Q: The target is an HTH tetR-type domain-containing protein, with this sequence: MSSSVQRKRIRKDPAARRAEIVTTAAAVALAEGLECVTLRRIGEELAVRPGLISHYFPSAEELVAEAFGHAATAELDRLLPDAGGVAGEPEPDTATAGTAADGATPFGAAPSETAAGPLVRLRRFLGRTTGEEYDAISRLWINARHLSRYRPLLRERVARQEAAWRGRLEELIRDGVAADEFRTADPLGAAVQILVVLDGLGVHVNTVTPARPAAVLRMAHSTAERELGLPAGALDHPEPAEPSPS

The starting minibinder is: SSVLHELLDLIVEARAALRRAERDVADADGDGDDGDRARARLRRARGIYQYLLSLFDSFMDYYDYRGPYLPPGSRAVRLTPEAGREFDEFRAS

Co-folded model of the target and the binder:
Amino acid sequence: MSSSVQRKRIRKDPAARRAEIVTTAAAVALAEGLECVTLRRIGEELAVRPGLISHYFPSAEELVAEAFGHAATAELDRLLPDAGGVAGEPEPDTATAGTAADGATPFGAAPSETAAGPLVRLRRFLGRTTGEEYDAISRLWINARHLSRYRPLLRERVARQEAAWRGRLEELIRDGVAADEFRTADPLGAAVQILVVLDGLGVHVNTVTPARPAAVLRMAHSTAERELGLPAGALDHPEPAEPSPS
Amino acid sequence: SSVLHELLDLIVEARAALRRAERDVADADGDGDDGDRARARLRRARGIYQYLLSLFDSFMDYYDYRGPYLPPGSRAVRLTPEAGREFDEFRAS
Repeated sequence: MSSSVQRKRIRKDPAARRAEIVTTAAAVALAEGLECVTLRRIGEELAVRPGLISHYFPSAEELVAEAFGHAATAELDRLLPDAGGVAGEPEPDTATAGTAADGATPFGAAPSETAAGPLVRLRRFLGRTTGEEYDAISRLWINARHLSRYRPLLRERVARQEAAWRGRLEELIRDGVAADEFRTADPLGAAVQILVVLDGLGVHVNTVTPARPAAVLRMAHSTAERELGLPAGALDHPEPAEPSPS
Repeated sequence: SSVLHELLDLIVEARAALRRAERDVADADGDGDDGDRARARLRRARGIYQYLLSLFDSFMDYYDYRGPYLPPGSRAVRLTPEAGREFDEFRAS
């Protein structure tokens, strides 16, 4: 054992190192734009030699596509967590660690946001995606869609993310139809209409506007209410109860 | 109806409000508090109208750019021919 000093040092295996690079690139993309995600810039952020990043990502275009995909997936998982949704079968070797047996949930496990019904989940989704906390993600989507015109790897990743977001929202809508909370013959079409309105409104998310008409502020909500057979106002979030960070 | 038709309806209302505010300024007694309030309403109405036009143009650019990628079975977000002509008149004026 000639030069090993591995006892105390944290060494990143290749997968952990790659994940660190992608996470760092996603943070730069959210803060500064995808155009700032370069092999040099990420090497500087991680205080590593220029060659290390290129070992994992031969081109900036690959890194940009991965950074976008990581950020968009992380946000989707935060906004529309899976509905607890394994196919129902607990695996014997993973199901029981530290949990109370017979149906009791350990105290300290917050009621999952996925335990809420479809209407409550959709209301939260719309409240978050129309709030100021979503501004960085809106800018990211605008930036990615623009650059995807010229960057094939990013274009492919944008298409996959669009499909993932549609699919997750469509699933929520189908659950709401099954629970008699929503009415629609076309859950996919409803999901598309809602996301298209959110995307269109997001184009102006950073425009300084002295006043926005109330109808524009609610346009995604009114679209969803109409598409899902809900009464006007059904999707209003009690906005004062969840103020944006100042 | 589609989101574009809803937005066009908002534009129609905003233009009418702008026209009323313009008339109120023209009819005000000049330098009084009533005139100052009329000019403030005009600035707000103009700002809202200009914002909605910009938003509509951004939606149109988005649909022109992304329209072909919409999944099969989705309802198209389109203006009726009548609404399209109405918006063209707004742009021309």

A: All structures and binding outcomes here come from computation, not measurement.

Q: What happens when the binder changes F to I at position 59, Y to R at 62 and P to E at 71?

A: Computed binding goes down. Positions 59 and 62 lie in helix 2 and 71 in a loop, but neither design docks convincingly, so contacts cannot explain the loss. The starting design remains the template for further substitutions.

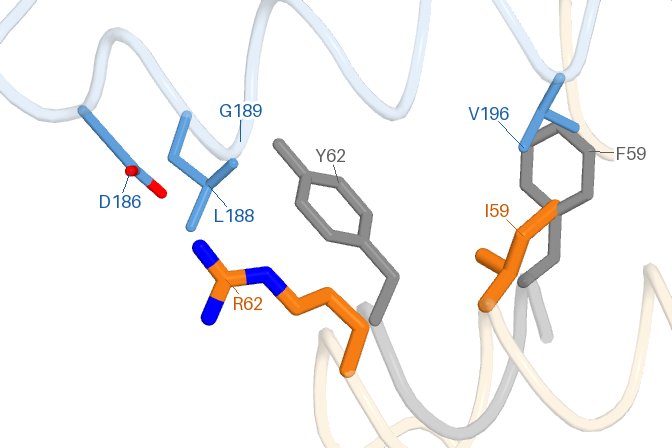
Y62R and F59I near target D186, L188, G189 and V196, with old side chains gray, new ones orange and target residues blue. These views use one predicted model apiece and draw its polar contacts as dashes; only those that persist from model to model count as bonds in the text.

Q: What about L to F at position 10 and L to V at 70?

A: The pair is predicted to be harmful. With a larger side chain in helix 1 and a smaller one in the loop, placement remains too uncertain to suggest why.

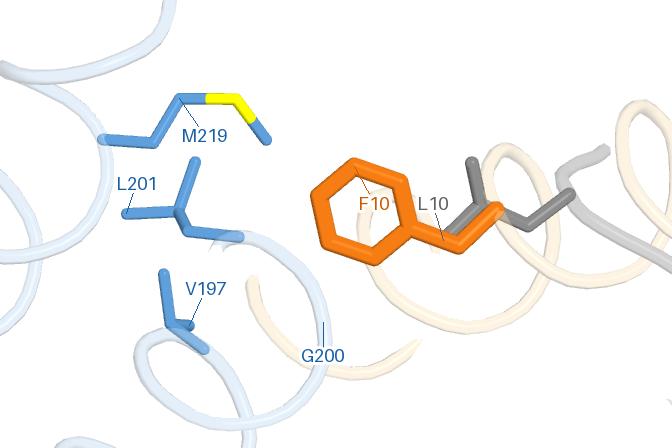
L10F beside target V197, G200, L201 and M219.

Q: And S to N at position 54 with R to Y at 66?

A: This is a large predicted gain, and the mutant becomes the template. Helix 2 now has a defined place. N54 makes a backbone hydrogen bond with target H204. Y66 rests against target V192, L195 and V196 and hydrogen-bonds to R145 and D199. Tyrosine plausibly suits this mixed site, offering a ring for nonpolar neighbors and a hydroxyl for charged ones, though neither substitution is tested alone.

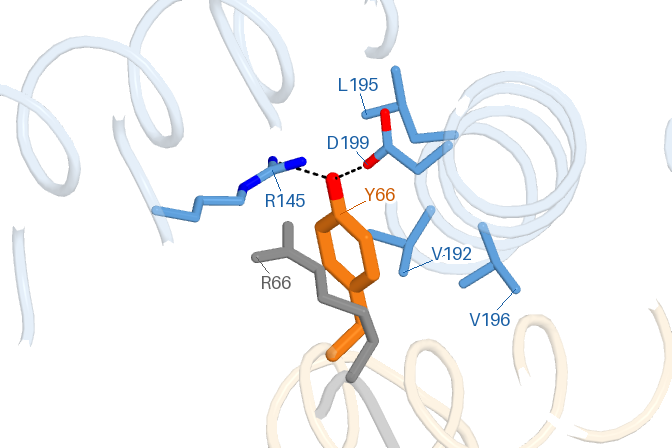
R66Y among target R145, V192, L195, V196 and D199.

Q: How does I to Y at position 48 fare with L to A at 52 and Y to V at 69?

A: They are predicted to be severely damaging. In the template's helix 2, I48 meets target P210 and P213, L52 grazes P213 and V216, and Y69 touches V192 and hydrogen-bonds to R166. Valine cannot make that bond, but the mutant has no reliable placement, leaving the cause open.

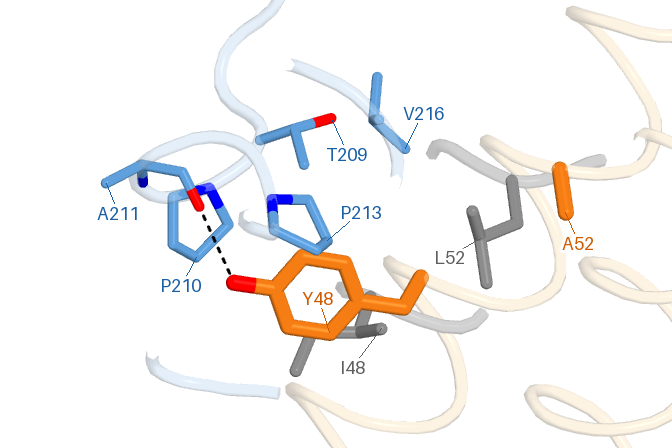
I48Y and L52A near target P210, P213 and V216.

Q: What of I to T at position 48, Y to D at 65 and L to I at 70?

A: Computed binding falls sharply. T48 keeps only target P213. In helix 2, Y65 lies against target R145 and hydrogen-bonds to E162, whereas the short, acidic D65 holds neither and may be repelled by E162. I70 loses leucine's contacts with target V192 and Q193.

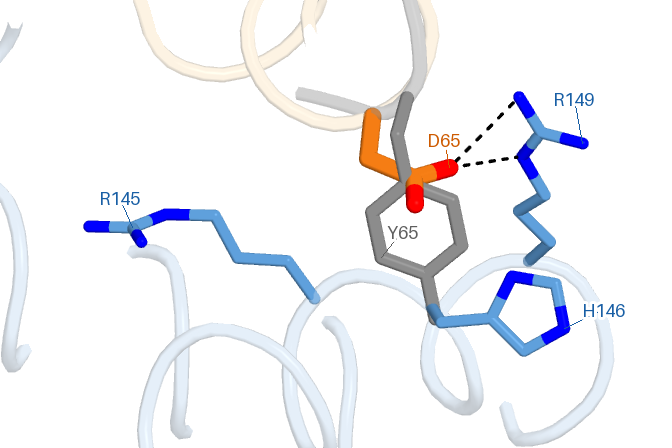
Y65D near target R145, H146 and R149.

Q: Suppose Y goes to G at position 51, L to I at 52 and Y to Q at 65?

A: The combination is computed to be highly unfavorable. The binder docks differently, with I52 against target V203 and Q65 making no lasting contact. Glycine removes the ring that covers target H204, T209, R212 and V216, and may also loosen helix 2.

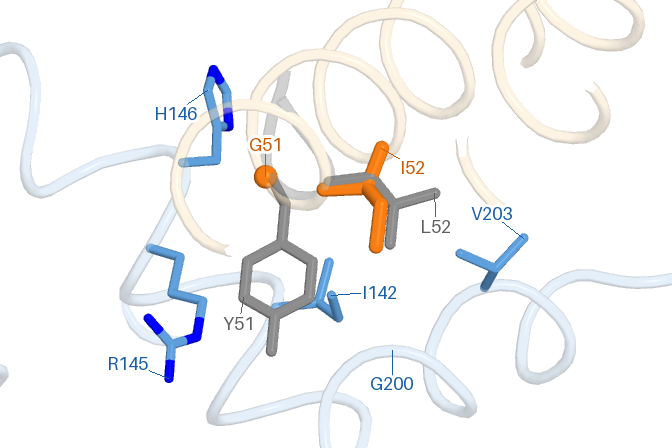
Y51G and L52I near target I142, R145, H146 and V203.

Q: How about Y to L at position 63, Y to D at 69 and S to L at 74?

A: A large predicted loss follows. In helix 2, L63 gives up tyrosine's hydrogen bond to target Q193, and D69 loses target R166 and V192. The binder shifts, and loop residue L74 reaches target V192 and V196, apparently too little compensation.

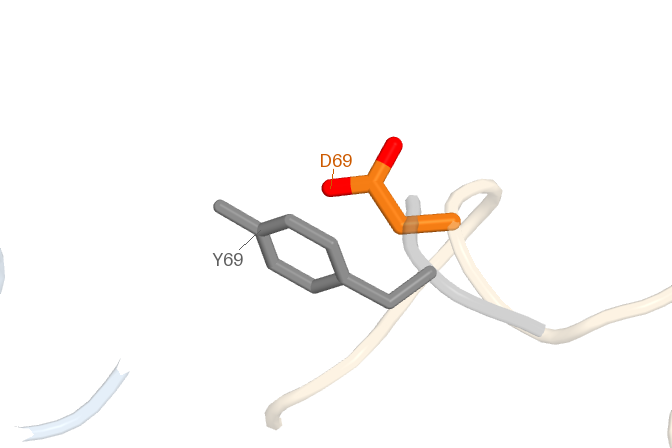
Y69D, with no target residue close enough to draw.

Q: What comes of G to I at position 47, Y to V at 62 and Y to D at 65?

A: Computed binding drops steeply. In helix 2, I47 loses glycine's faint contact with target P210. V62 retains target V196 and D199 but not tyrosine's reach to R145, G200 and V203. D65 again holds nothing, suggesting that aspartate fits poorly here.

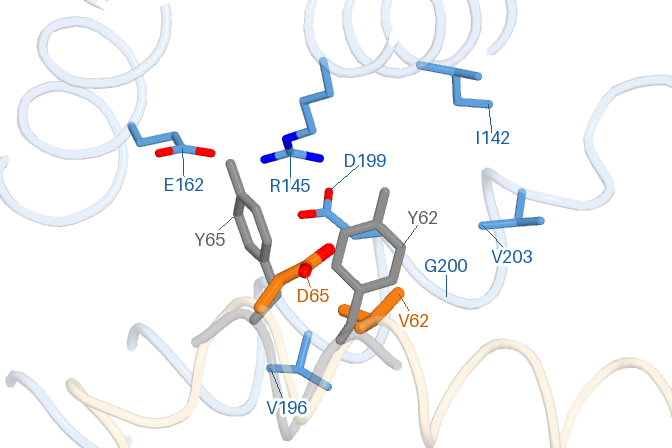
Y62V and Y65D near target R145, E162, V196 and D199.

Q: And Y to W at position 51, Y to M at 69 and P to Y at 71?

A: These are predicted to be very harmful. W51 keeps tyrosine's target partners and adds P213, while Y71 loses proline's light touch on target D186. M69 holds neither target R166 nor V192, so the missing ring and hydroxyl there are a plausible cause.

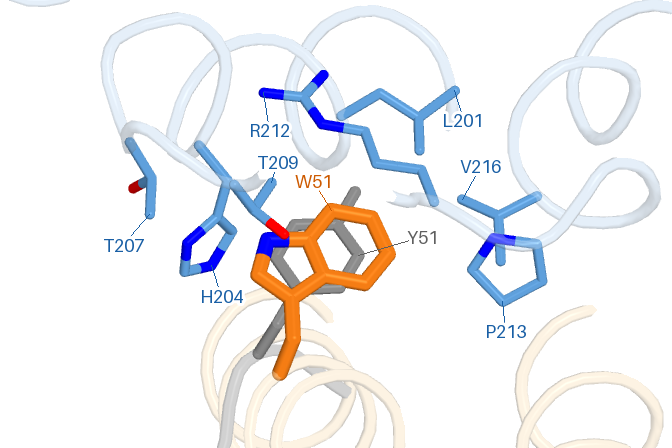
Y51W beside target H204, T209, R212, P213 and V216.

Q: What does Y to N at position 63 do with Y to L at 66?

A: It brings a large predicted loss. N63 lets go of target Q193 and V196, probably being too short. L66 only touches target R145 and, lacking a hydroxyl, cannot replace tyrosine's hydrogen bonds to R145 and D199.

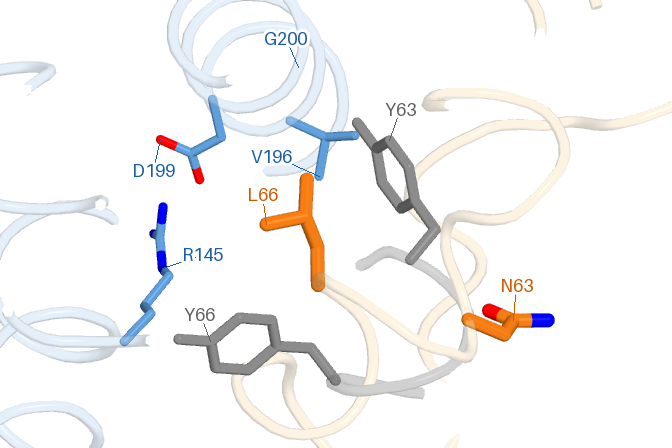
Y66L and Y63N near target R145, V196 and D199.

Q: What about Y to L at position 62 and Y to F at 65?

A: The pair is computed to be unfavorable. L62 retains only target D199. F65 still meets target R145 but loses E162, suggesting that tyrosine's hydroxyl matters, although both substitutions may contribute.

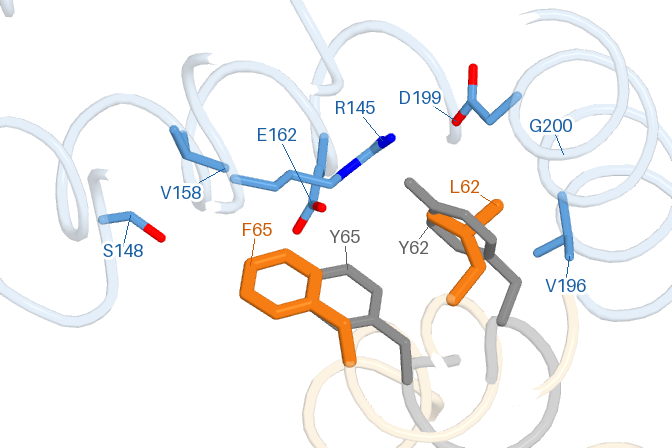
Y62L and Y65F near target R145, E162 and D199.

Q: How do S to Q at position 2 and L to F at 70 fare?

A: They are predicted to be tolerated, with no clear change, so the template stays. Near the binder's N terminus, Q2 touches target R226 without serine's hydrogen bond. F70 keeps leucine's contacts with target V192 and Q193, so this loop site seems to have room for a ring.

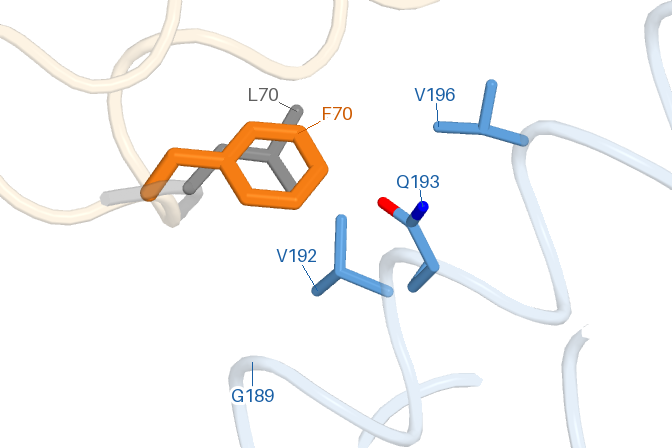
L70F beside target G189, V192, Q193 and V196.

Q: And L to E at position 10, L to Q at 55 and Y to W at 66?

A: Computed binding goes far down, and the docking becomes uncertain. The template's L10 touches target A215, and L55 in helix 2 meets target L201 and V216. Polar replacements probably suit these nonpolar partners poorly, while W66 also removes tyrosine's hydroxyl.

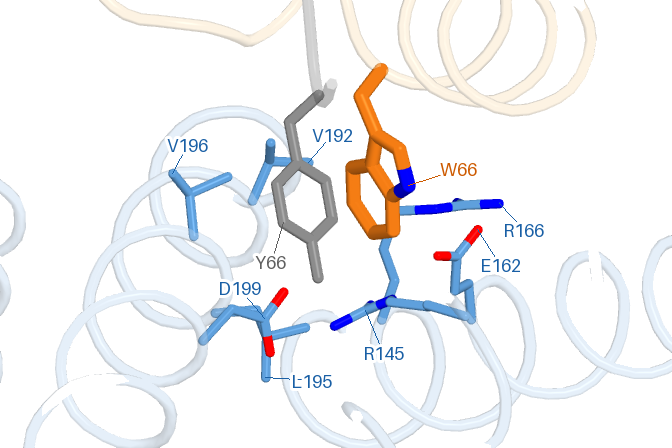
Y66W among target R145, E162, R166, V192 and D199.

Q: What if Y to W at position 66 comes with E to A at 6 and S to A at 74?

A: This mutant is predicted to be highly damaging. In helix 1, A6 loses glutamate's salt bridge to target R226 and its contact with M219. W66 hydrogen-bonds to target D199 but no longer to R145. A74, like serine, just brushes target Q193, making the other substitutions likelier causes.

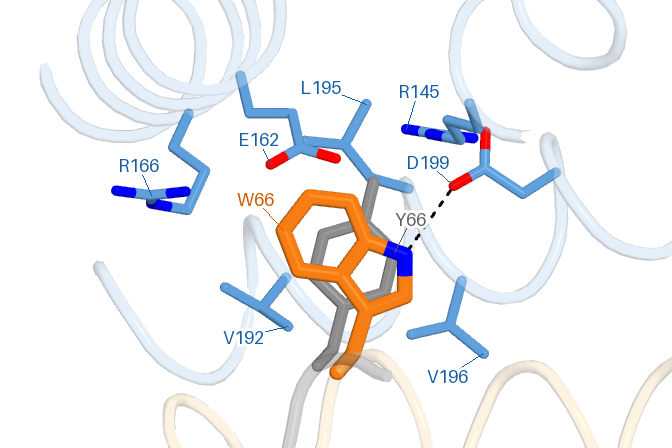
Y66W beside target R145, V192, V196 and D199.

Q: What follows from N to P at position 54 and Y to L at 62?

A: The pair is predicted to be harmless, though no gain, and the template stays. P54 preserves the backbone hydrogen bond with target H204, which apparently does not need asparagine. L62 again keeps only target D199, so tyrosine's wider reach seems dispensable here. That points toward F65 in the earlier L62 mutant's loss, unless P54 compensates.

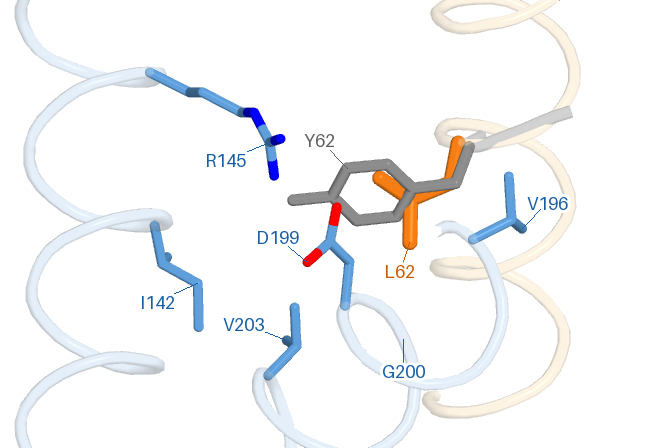
Y62L near target R145, V196, D199 and V203.

Q: How about I to T at position 48, P to R at 71 and T to V at 80?

A: This is predicted to be strongly advantageous, and it becomes the template. Where proline only grazes target D186, the long, positive R71 forms a salt bridge with it and hydrogen-bonds to the backbone of target A185. That is the likeliest reason, though it is not isolated. T48 again keeps only target P213, and position 80 in helix 3 makes no lasting target contact either way.

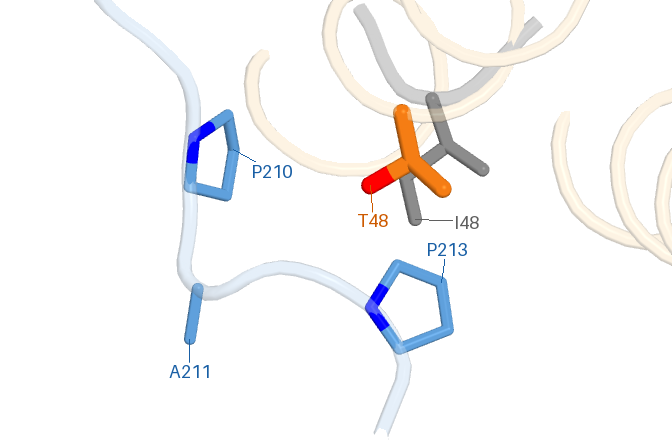
I48T beside target P210, A211 and P213.

Q: And N to R at position 54, R to L at 71 and A to L at 76?

A: Computed binding goes down. R54 loses the backbone bond with target H204, and the uncharged L71 loses the bonds to target A185 and D186. In helix 3, L76 adds target G189 to alanine's contact with Q193, apparently without offsetting those losses.

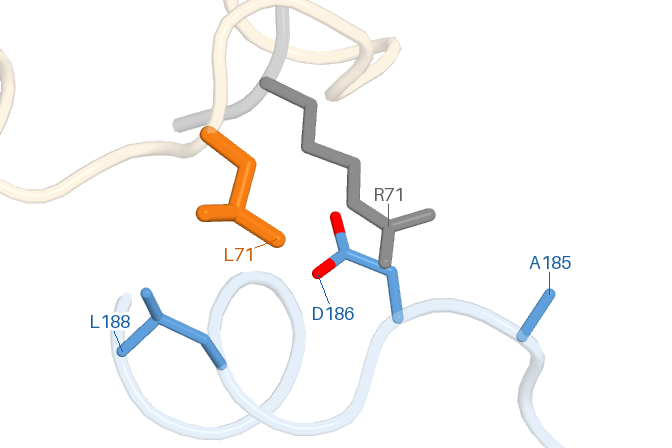
R71L near target A185, D186 and L188.

Q: Which design comes out best?

A: The template carrying S54N, R66Y, I48T, P71R and T80V, with far better predicted binding than the start: SSVLHELLDLIVEARAALRRAERDVADADGDGDDGDRARARLRRARGTYQYLLNLFDSFMDYYDYYGPYLRPGSRAVRLVPEAGREFDEFRAS

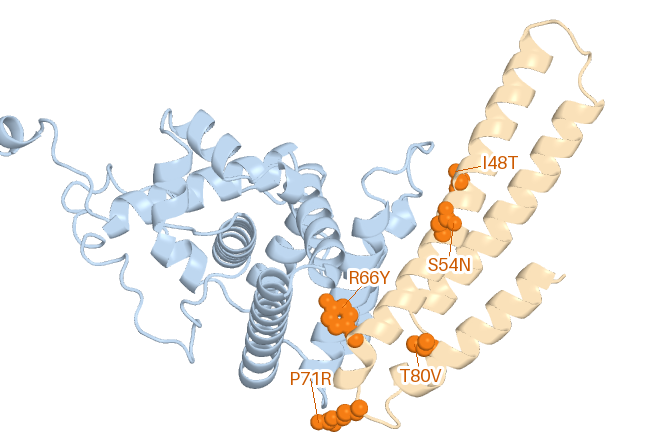
The final complex, with the target pale blue, the binder pale orange and side chains that differ from the start as orange spheres.

Q: What does this target want from a binder?

A: The predictions favor a helix whose tyrosines combine nonpolar contact with hydrogen bonding. Binder Y66 covers target V192, L195 and V196 while bonding to R145 and D199. Binder Y63, Y65 and Y69 bond to target Q193, E162 and R166, respectively.

Further along, the models favor a ring at binder position 51 against target H204 and V216, and nonpolar L10, L55 and F59 against the patch formed by target L201, A215, V216 and M219. Complementary charges flank the interface: binder R71 with target D186, E6 with R226, and R75 with E227.

Binder positions 2, 54, 62 and 70 accept some variation. The predictions argue against replacing the tyrosines at 63, 65, 66 and 69, making the leucines at 10 and 55 polar, or removing the charges at 6 and 71, though all this evidence comes from combined substitutions.